User: How does this 65-residue minibinder sit on its target, a putative PIN family toxin component of a toxin-antitoxin system from Acidobacteriota?

Starting binder: NISREEYMRRLFIMTKALAGQLKAGGKTNDEVMEIVLRMQPYLGVTEEEMVAIIERALKELEEEQ

Target: MNKILRVIFDTNVLVAAARSRRGASYQLISFVPSSKFKLIVSLPLYFEYLDVLMRPDVRPKNLSDIEIVDVVNEIVSSAYYHDIYFLWRPWLKDRKDDMLLELAIASQADYVVTFNLKDFKEIDSFGTEAVVPSDFLKLVRNL

Predicted starting complex, target first:
Amino acid sequence: MNKILRVIFDTNVLVAAARSRRGASYQLISFVPSSKFKLIVSLPLYFEYLDVLMRPDVRPKNLSDIEIVDVVNEIVSSAYYHDIYFLWRPWLKDRKDDMLLELAIASQADYVVTFNLKDFKEIDSFGTEAVVPSDFLKLVRNL
Amino acid sequence: NISREEYMRRLFIMTKALAGQLKAGGKTNDEVMEIVLRMQPYLGVTEEEMVAIIERALKELEEEQ
């Protein structure tokens, strides 16, 4: 009860929340700021949140680019903002997962919330657990 | 696919948002330039282009103060 979980949201969690108000991702985003967990972000991850949500096929309905900035800023407003000197190479599939892994290790995150568990198979050797949004939501509700 | 012009417009908006976060965290304009310029190799722009984008972002943030 006294520990606040340190948690990284993969960008695909924000995408899922933008696509549906009925799922665990939307509920998790709605809990921020939370007394149970604290988001961890980095400079490359923040930039990726903006880039992905501004894409036409992802963009929340009727939001301008500036409104998307406002939404992302609200989500990260209480986040623990980790050091921005991580390497970033967004053109590689493995680089995106490497960015999240590097952040998890450097920040000593408890969880990475993601739909893409298979790309994080070895993260538990660094003390971090990869979980899907629905499982993380259950975990948070049982604290 | 988006045009180069649209990409550069989005890149400016995103760069300004990032610079704003760093300024809110207490970074000086010089620190913002140094930090954000490190991303240049990954953004498909020249160093000269990135410097210009960051300078414009910082100027607009100052005008909004």

Reply: Mostly through helix 1, where binder Leu11, Met14, Ala17 and Leu18 cover a largely hydrophobic patch around target Leu43, Tyr46, Phe47, Leu50, Met54 and Val69. Binder Arg9 and Arg10 form salt bridges with target Asp65 and Asp51, respectively. Helix 2 reaches target Phe47 and the stretch from Tyr85 to Trp91. Every structure and effect on binding here is computed, not measured.

User: What does the first trial, Ala17→Pro + Gln21→Ser + Lys27→Ala, do to the binder?

Reply: It is expected to hurt badly. Binder Ala17 rests against target Tyr46 and Val69, and binder Gln21 hydrogen-bonds to target Asn73, but the variant cannot be placed reliably. Proline may disrupt helix 1, though its effect is not isolated. The starting design remains the incumbent, the best so far, on which the next trial builds.

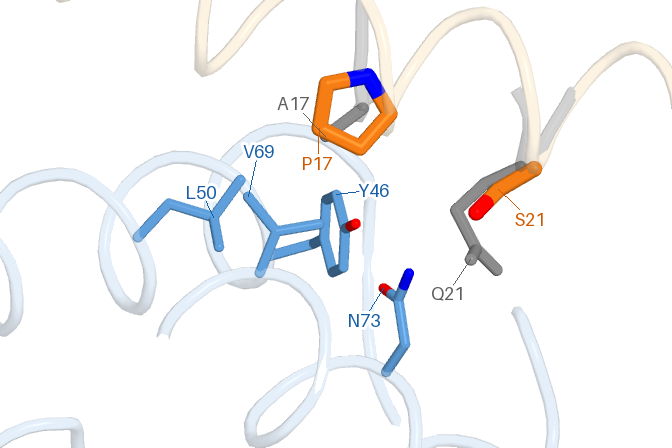
Gln21→Ser and Ala17→Pro overlaid on the earlier pose, with old side chains gray, new ones orange, and target Tyr46, Leu50, Val69 and Asn73 blue. Here and below, any dashes link polar atoms that lie close in one sampled model; only those that persist from model to model count as bonds in the text.

User: What about Leu11→Val + Gln21→Trp?

Reply: The pair is expected to reduce affinity. Binder Leu11 and Gln21 lie against target Phe47 and Tyr46, respectively, while the variant's placement is uncertain. Valine may be too short, or tryptophan too bulky.

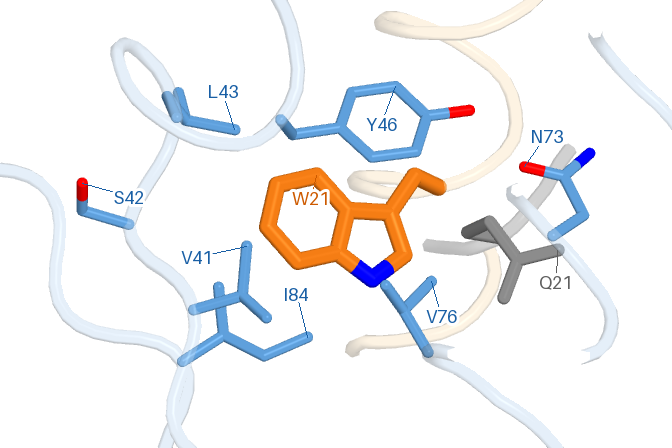
Gln21→Trp near target Leu43, Tyr46, Asn73 and Val76.

User: And Ile13→Val + Ala17→Lys + Glu34→Lys?

Reply: This is expected to be a weaker binder, with no dependable pose. In the incumbent, Ile13 meets target Asp65, while binder Glu34 has no steady partner. A long, charged lysine may fit poorly in alanine's spot beside target Tyr46 and Val69, but any of the mutations could contribute.

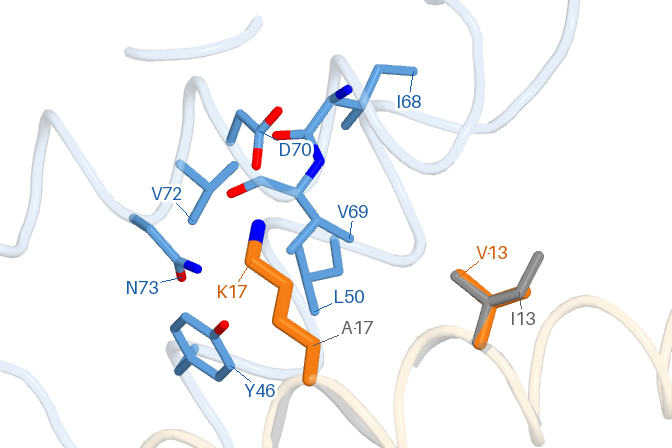
Ala17→Lys and Ile13→Val overlaid on the earlier pose, near target Tyr46, Leu50 and Val69.

User: How does Gln21→Leu fare alone?

Reply: It is expected to hurt. Leucine cannot make glutamine's hydrogen bond to target Asn73, which may matter in this particular design, though the new contacts are too uncertain to read.

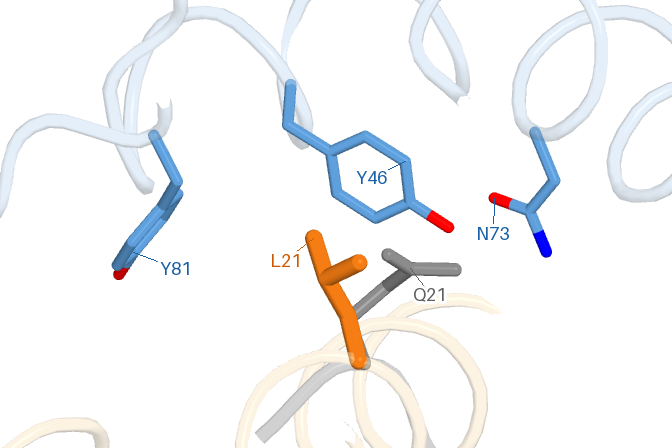
Gln21→Leu beside target Tyr46, Asn73 and Tyr81.

User: What happens with Tyr42→Gln?

Reply: It is expected to enhance affinity, and it enters the incumbent. On helix 2, tyrosine lies against target Trp88, Pro90 and Trp91; glutamine gives up Trp91. Meanwhile the binder's own Leu43 gains contact with target Phe47, so the slimmer side chain may let this helix settle against the hydrophobic patch.

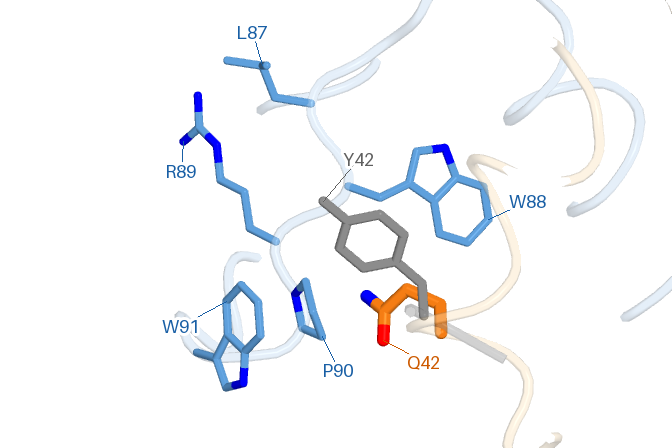
Tyr42→Gln beside target Trp88, Pro90 and Trp91.

User: And Leu11→Gln?

Reply: That mutation is expected to reduce affinity. Leucine on helix 1 presses against target Phe47, whereas glutamine only grazes it. A polar amide is probably a poorer cover for that ring, and binder Leu11 stays.

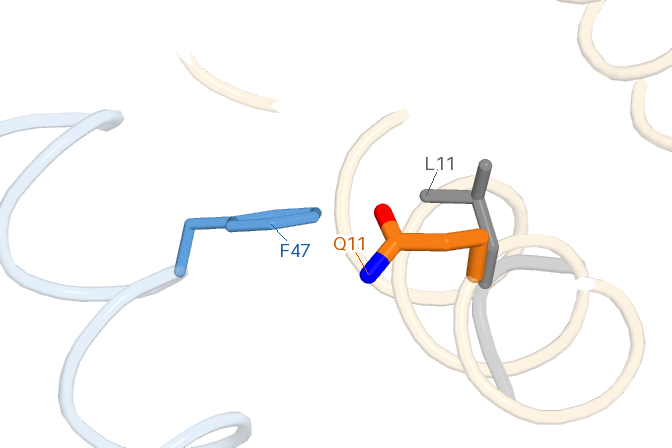
Leu11→Gln beside target Phe47.

User: What does Ile35→Met do?

Reply: It is expected to help, and is carried forward. This helix 2 position shifts from target Tyr85 to target Leu43 and Asp83. Binder Met39 also gains target Pro44, and binder Gln21 now leans on target Asn73. Flexible, unbranched methionine may reach a surface that isoleucine cannot while staying nonpolar.

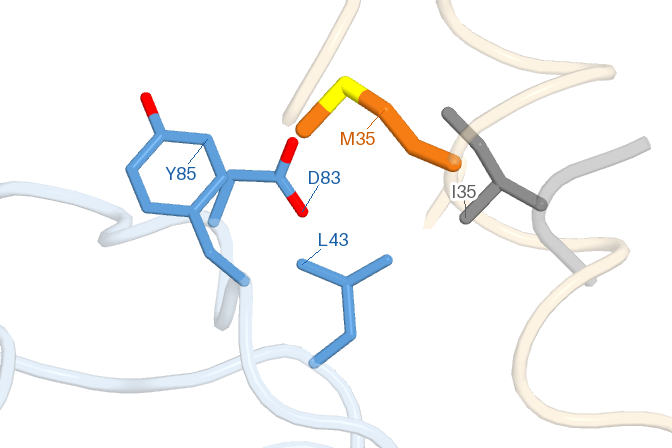
Ile35→Met among target Leu43, Asp83 and Tyr85.

User: How about Ala17→Gln + Gln21→Pro?

Reply: The result is expected to be a far weaker binder. In the incumbent, Ala17 has a backbone hydrogen bond with target Tyr46, and binder Gln21 hydrogen-bonds to target Tyr81. The variant finds no convincing fit, perhaps because glutamine crowds position 17, proline distorts the helix, or both.

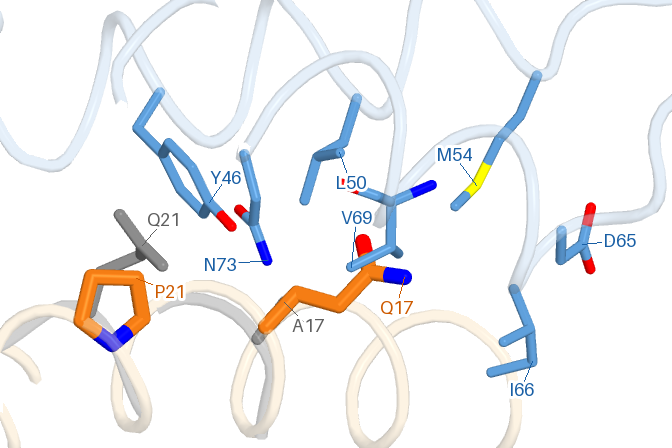
Gln21→Pro and Ala17→Gln overlaid on the earlier pose, near target Tyr46, Val69 and Asn73.

User: And Met35→Phe + Met39→Arg + Gln42→Tyr?

Reply: Together they are expected to reduce affinity sharply, leaving the pose unresolved. Binder Met35 contacts target Leu43 and Asp83, binder Gln42 meets target Trp88, and binder Met39 nestles among target Leu43, Pro44 and Phe47. Arginine's charge in that nonpolar site is a plausible culprit, though not an isolated one.

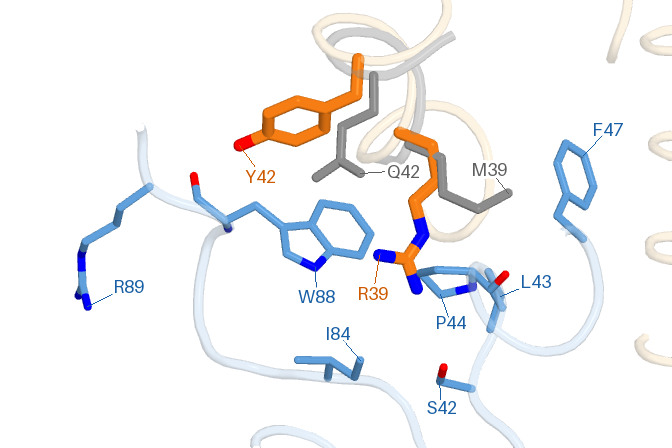
Met39→Arg and Gln42→Tyr overlaid on the earlier pose, near target Leu43, Pro44, Phe47 and Trp88.

User: What comes of Ala17→Gly?

Reply: It is expected to hurt greatly. Glycine removes the methyl group lying against target Tyr46 and Val69, and no reliable pose emerges. It also favors helices less than alanine does, a cost this incumbent may be unable to absorb.

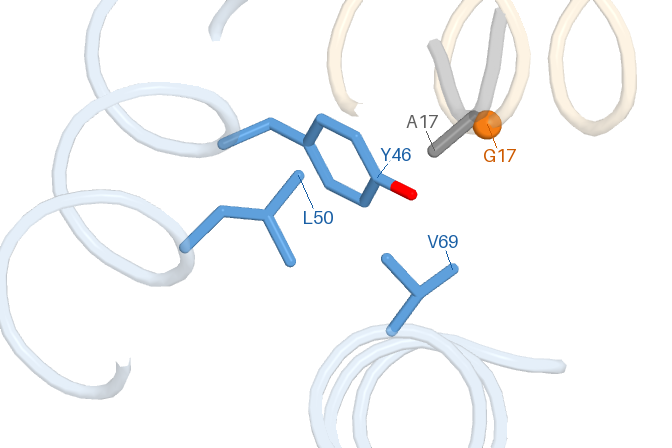
Ala17→Gly overlaid on the earlier pose, beside target Tyr46, Leu50 and Val69.

User: And Ile13→Val by itself?

Reply: This variant is expected to be a much weaker binder, and its position on the target is unclear. Isoleucine only brushes target Met54, Asp65, Ile66 and Val69, so the contacts do not explain why trimming a single carbon costs so much.

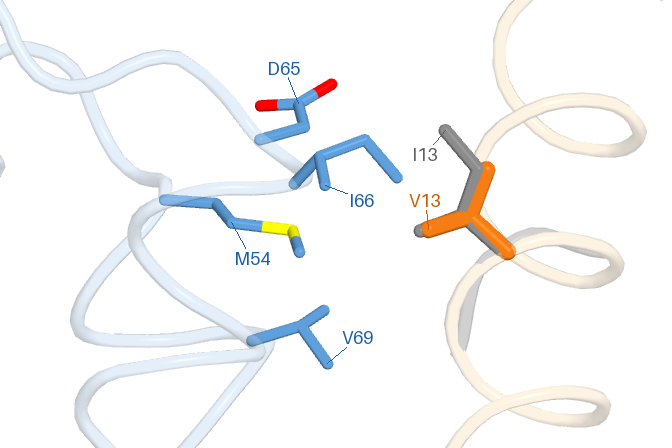
Ile13→Val overlaid on the earlier pose, among target Met54, Asp65, Ile66 and Val69.

User: What does Gln21→Leu do on the current incumbent?

Reply: It is expected to leave affinity about the same, so it is not adopted. Leucine keeps target Tyr46 but loses target Asn73 and the hydrogen bond to target Tyr81, while binder Gln42 leaves target Trp88. Since this mutation is expected to hurt the starting design, its effect appears to depend on the surrounding sequence.

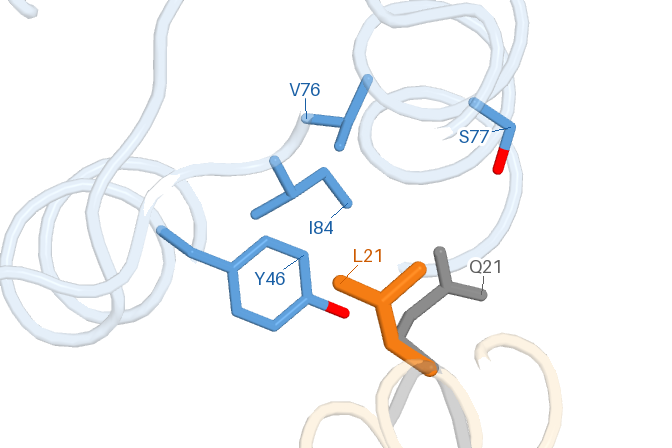
Gln21→Leu with the old binder overlaid on the new pose, near target Tyr46, Val76, Ser77 and Ile84.

User: What happens with Thr15→Lys + Leu22→Phe + Arg38→Glu?

Reply: The combination is expected to reduce affinity greatly, and yields no trustworthy structure of the complex. In the incumbent, Thr15 grazes target Phe47, binder Leu22 rests on target Leu43, and binder Arg38 on helix 2 forms a salt bridge with target Asp83. Glutamate could turn that attraction into repulsion, though the larger side chains on helix 1 may share the blame.

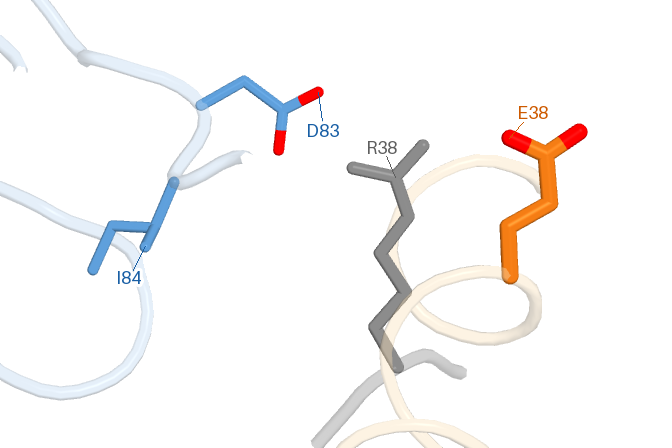
Arg38→Glu overlaid on the earlier pose, beside target Asp83 and Ile84.

User: How about Ala17→Gly + Met50→Tyr?

Reply: The pair is expected to enhance affinity, and both join the incumbent. Glycine loses alanine's side-chain contacts but keeps the backbone hydrogen bond with target Tyr46. On helix 3, tyrosine skims target Phe47, where methionine has no steady contact. Binder Arg10 gains a salt bridge with target Asp65, and binder Leu18 a backbone hydrogen bond with target Tyr46. Binder Gln21 leaves that ring and moves its hydrogen bond from target Tyr81 to the backbone of target Val76, while binder Leu11 loses target Phe47.

Glycine alone is expected to hurt the same incumbent greatly, so binder Tyr50 makes the difference. Its light contact hardly explains this; it may instead alter how the helices sit.

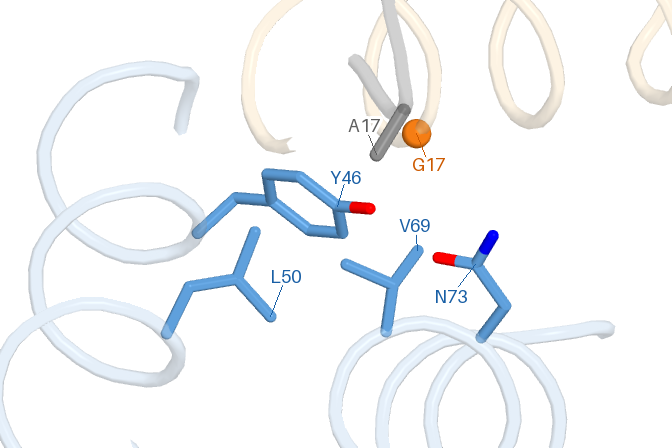
Ala17→Gly beside target Tyr46, Leu50, Val69 and Asn73.

User: And Arg9→Leu + Gln21→Leu + Ala24→Glu?

Reply: This is expected to be a stronger binder, and it becomes the incumbent. At binder position 21, leucine gives up the hydrogen bond to the backbone of target Val76, but still touches target Asn73, Val76 and Tyr81 and adds Tyr46 and Ser77. Binder position 9 loses its salt bridge with target Asp65, while binder Glu6 no longer sits near that like charge. Position 24 has no steady target partner either way. Broader packing and less repulsion may outweigh the lost polar bonds, but none of these helix 1 mutations can be credited alone.

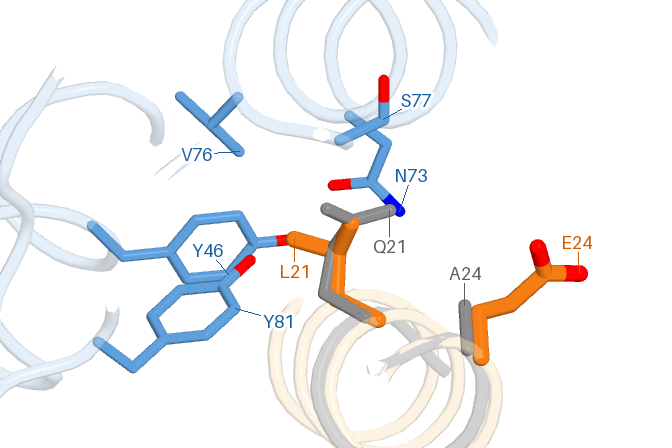
Gln21→Leu and Ala24→Glu, with target Tyr46, Asn73, Val76, Ser77 and Tyr81.

User: What does Leu18→Trp do?

Reply: It is expected to help, and the incumbent takes it on. Leucine on helix 1 covers target Leu43, Tyr46 and Phe47. Tryptophan trades that last contact for target Val41, Ser42 and Tyr81, and keeps the backbone hydrogen bond with target Tyr46, while binder Leu11 returns to target Phe47. In exchange, binder Gly17 loses its bond with target Tyr46, binder Leu21 leaves target Val76, and binder Met35 leaves target Leu43. The broad indole ring probably fills enough additional space to repay those losses.

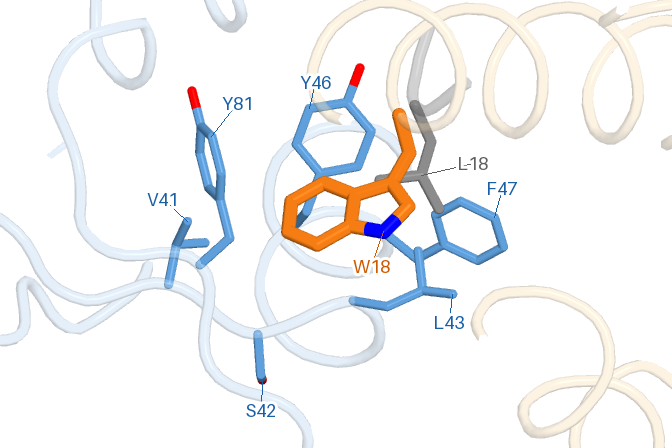
Leu18→Trp among target Val41, Ser42, Leu43, Tyr46, Phe47 and Tyr81.

User: How does Leu21→Tyr fare?

Reply: The mutation is expected to hurt severely. Binder Leu21 fits against target Tyr46, Asn73 and Tyr81, whereas the variant cannot be positioned with any certainty. A long, rigid aromatic side chain may not have room there, and leucine stays.

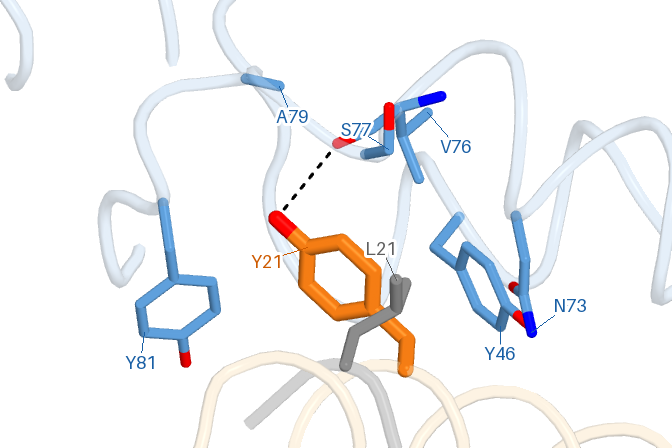
Leu21→Tyr near target Tyr46, Asn73, Val76 and Tyr81.

User: And Met35→Arg?

Reply: That variant is expected to be a far weaker binder, with no settled pose. By now binder Met35 only brushes target Asp83, which might seem a welcome partner for arginine, so the contacts do not account for the result. The charge may instead disturb nonpolar packing nearby.

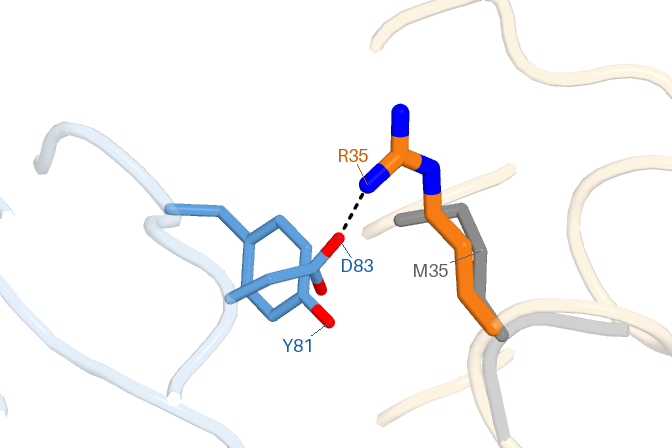
Met35→Arg beside target Tyr81 and Asp83.

User: Which design comes out best overall?

Reply: The last incumbent, which carries Arg9→Leu + Ala17→Gly + Leu18→Trp + Gln21→Leu + Ala24→Glu + Ile35→Met + Tyr42→Gln + Met50→Tyr. It is expected to be a far stronger binder than the starting design, and its interface is predicted with confidence.

Final binder: NISREEYMLRLFIMTKGWAGLLKEGGKTNDEVMEMVLRMQPQLGVTEEEYVAIIERALKELEEEQ

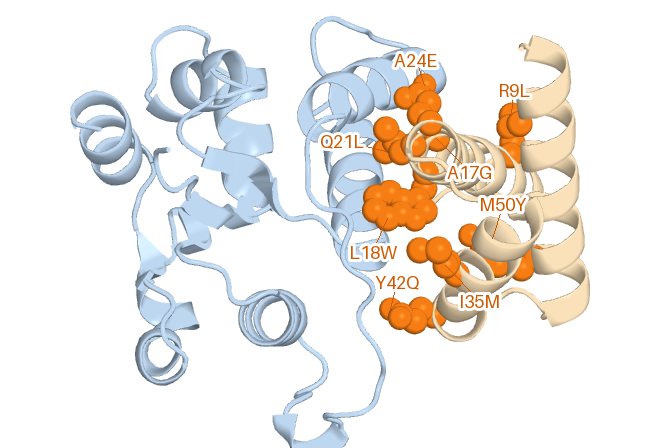
The whole final complex, with the target pale blue, the binder pale orange, and the side chains that differ from the start as orange spheres.

User: So what does this target want from a binder?

Reply: The predictions favor a nonpolar face centered on target Leu43, Tyr46 and Phe47. On binder helix 1, that means a large aromatic at Trp18, flanked by the hydrophobic Leu11, Ile13, Met14 and Leu21, although leucine at 21 is favored only alongside other mutations. Binder position 17 does best small: alanine, or glycine when accompanied by Tyr50. In the final design, that glycine's backbone hydrogen-bonds with target Asn73, and binder Arg10 supplies a positive partner for target Asp65.

On helix 2, binder Met39 and Leu43 complete the cover over target Phe47, and binder Arg38 lies against target Tyr85. The predictions prefer methionine at binder position 35 and glutamine over tyrosine at 42.

They disfavor glutamine at binder position 11, valine at 13, tyrosine at 21 and arginine at 35. Less certainly, since these appear only in combinations, they also argue against proline in helix 1, long side chains at 17, a negative charge at 38 and a positive one at 39.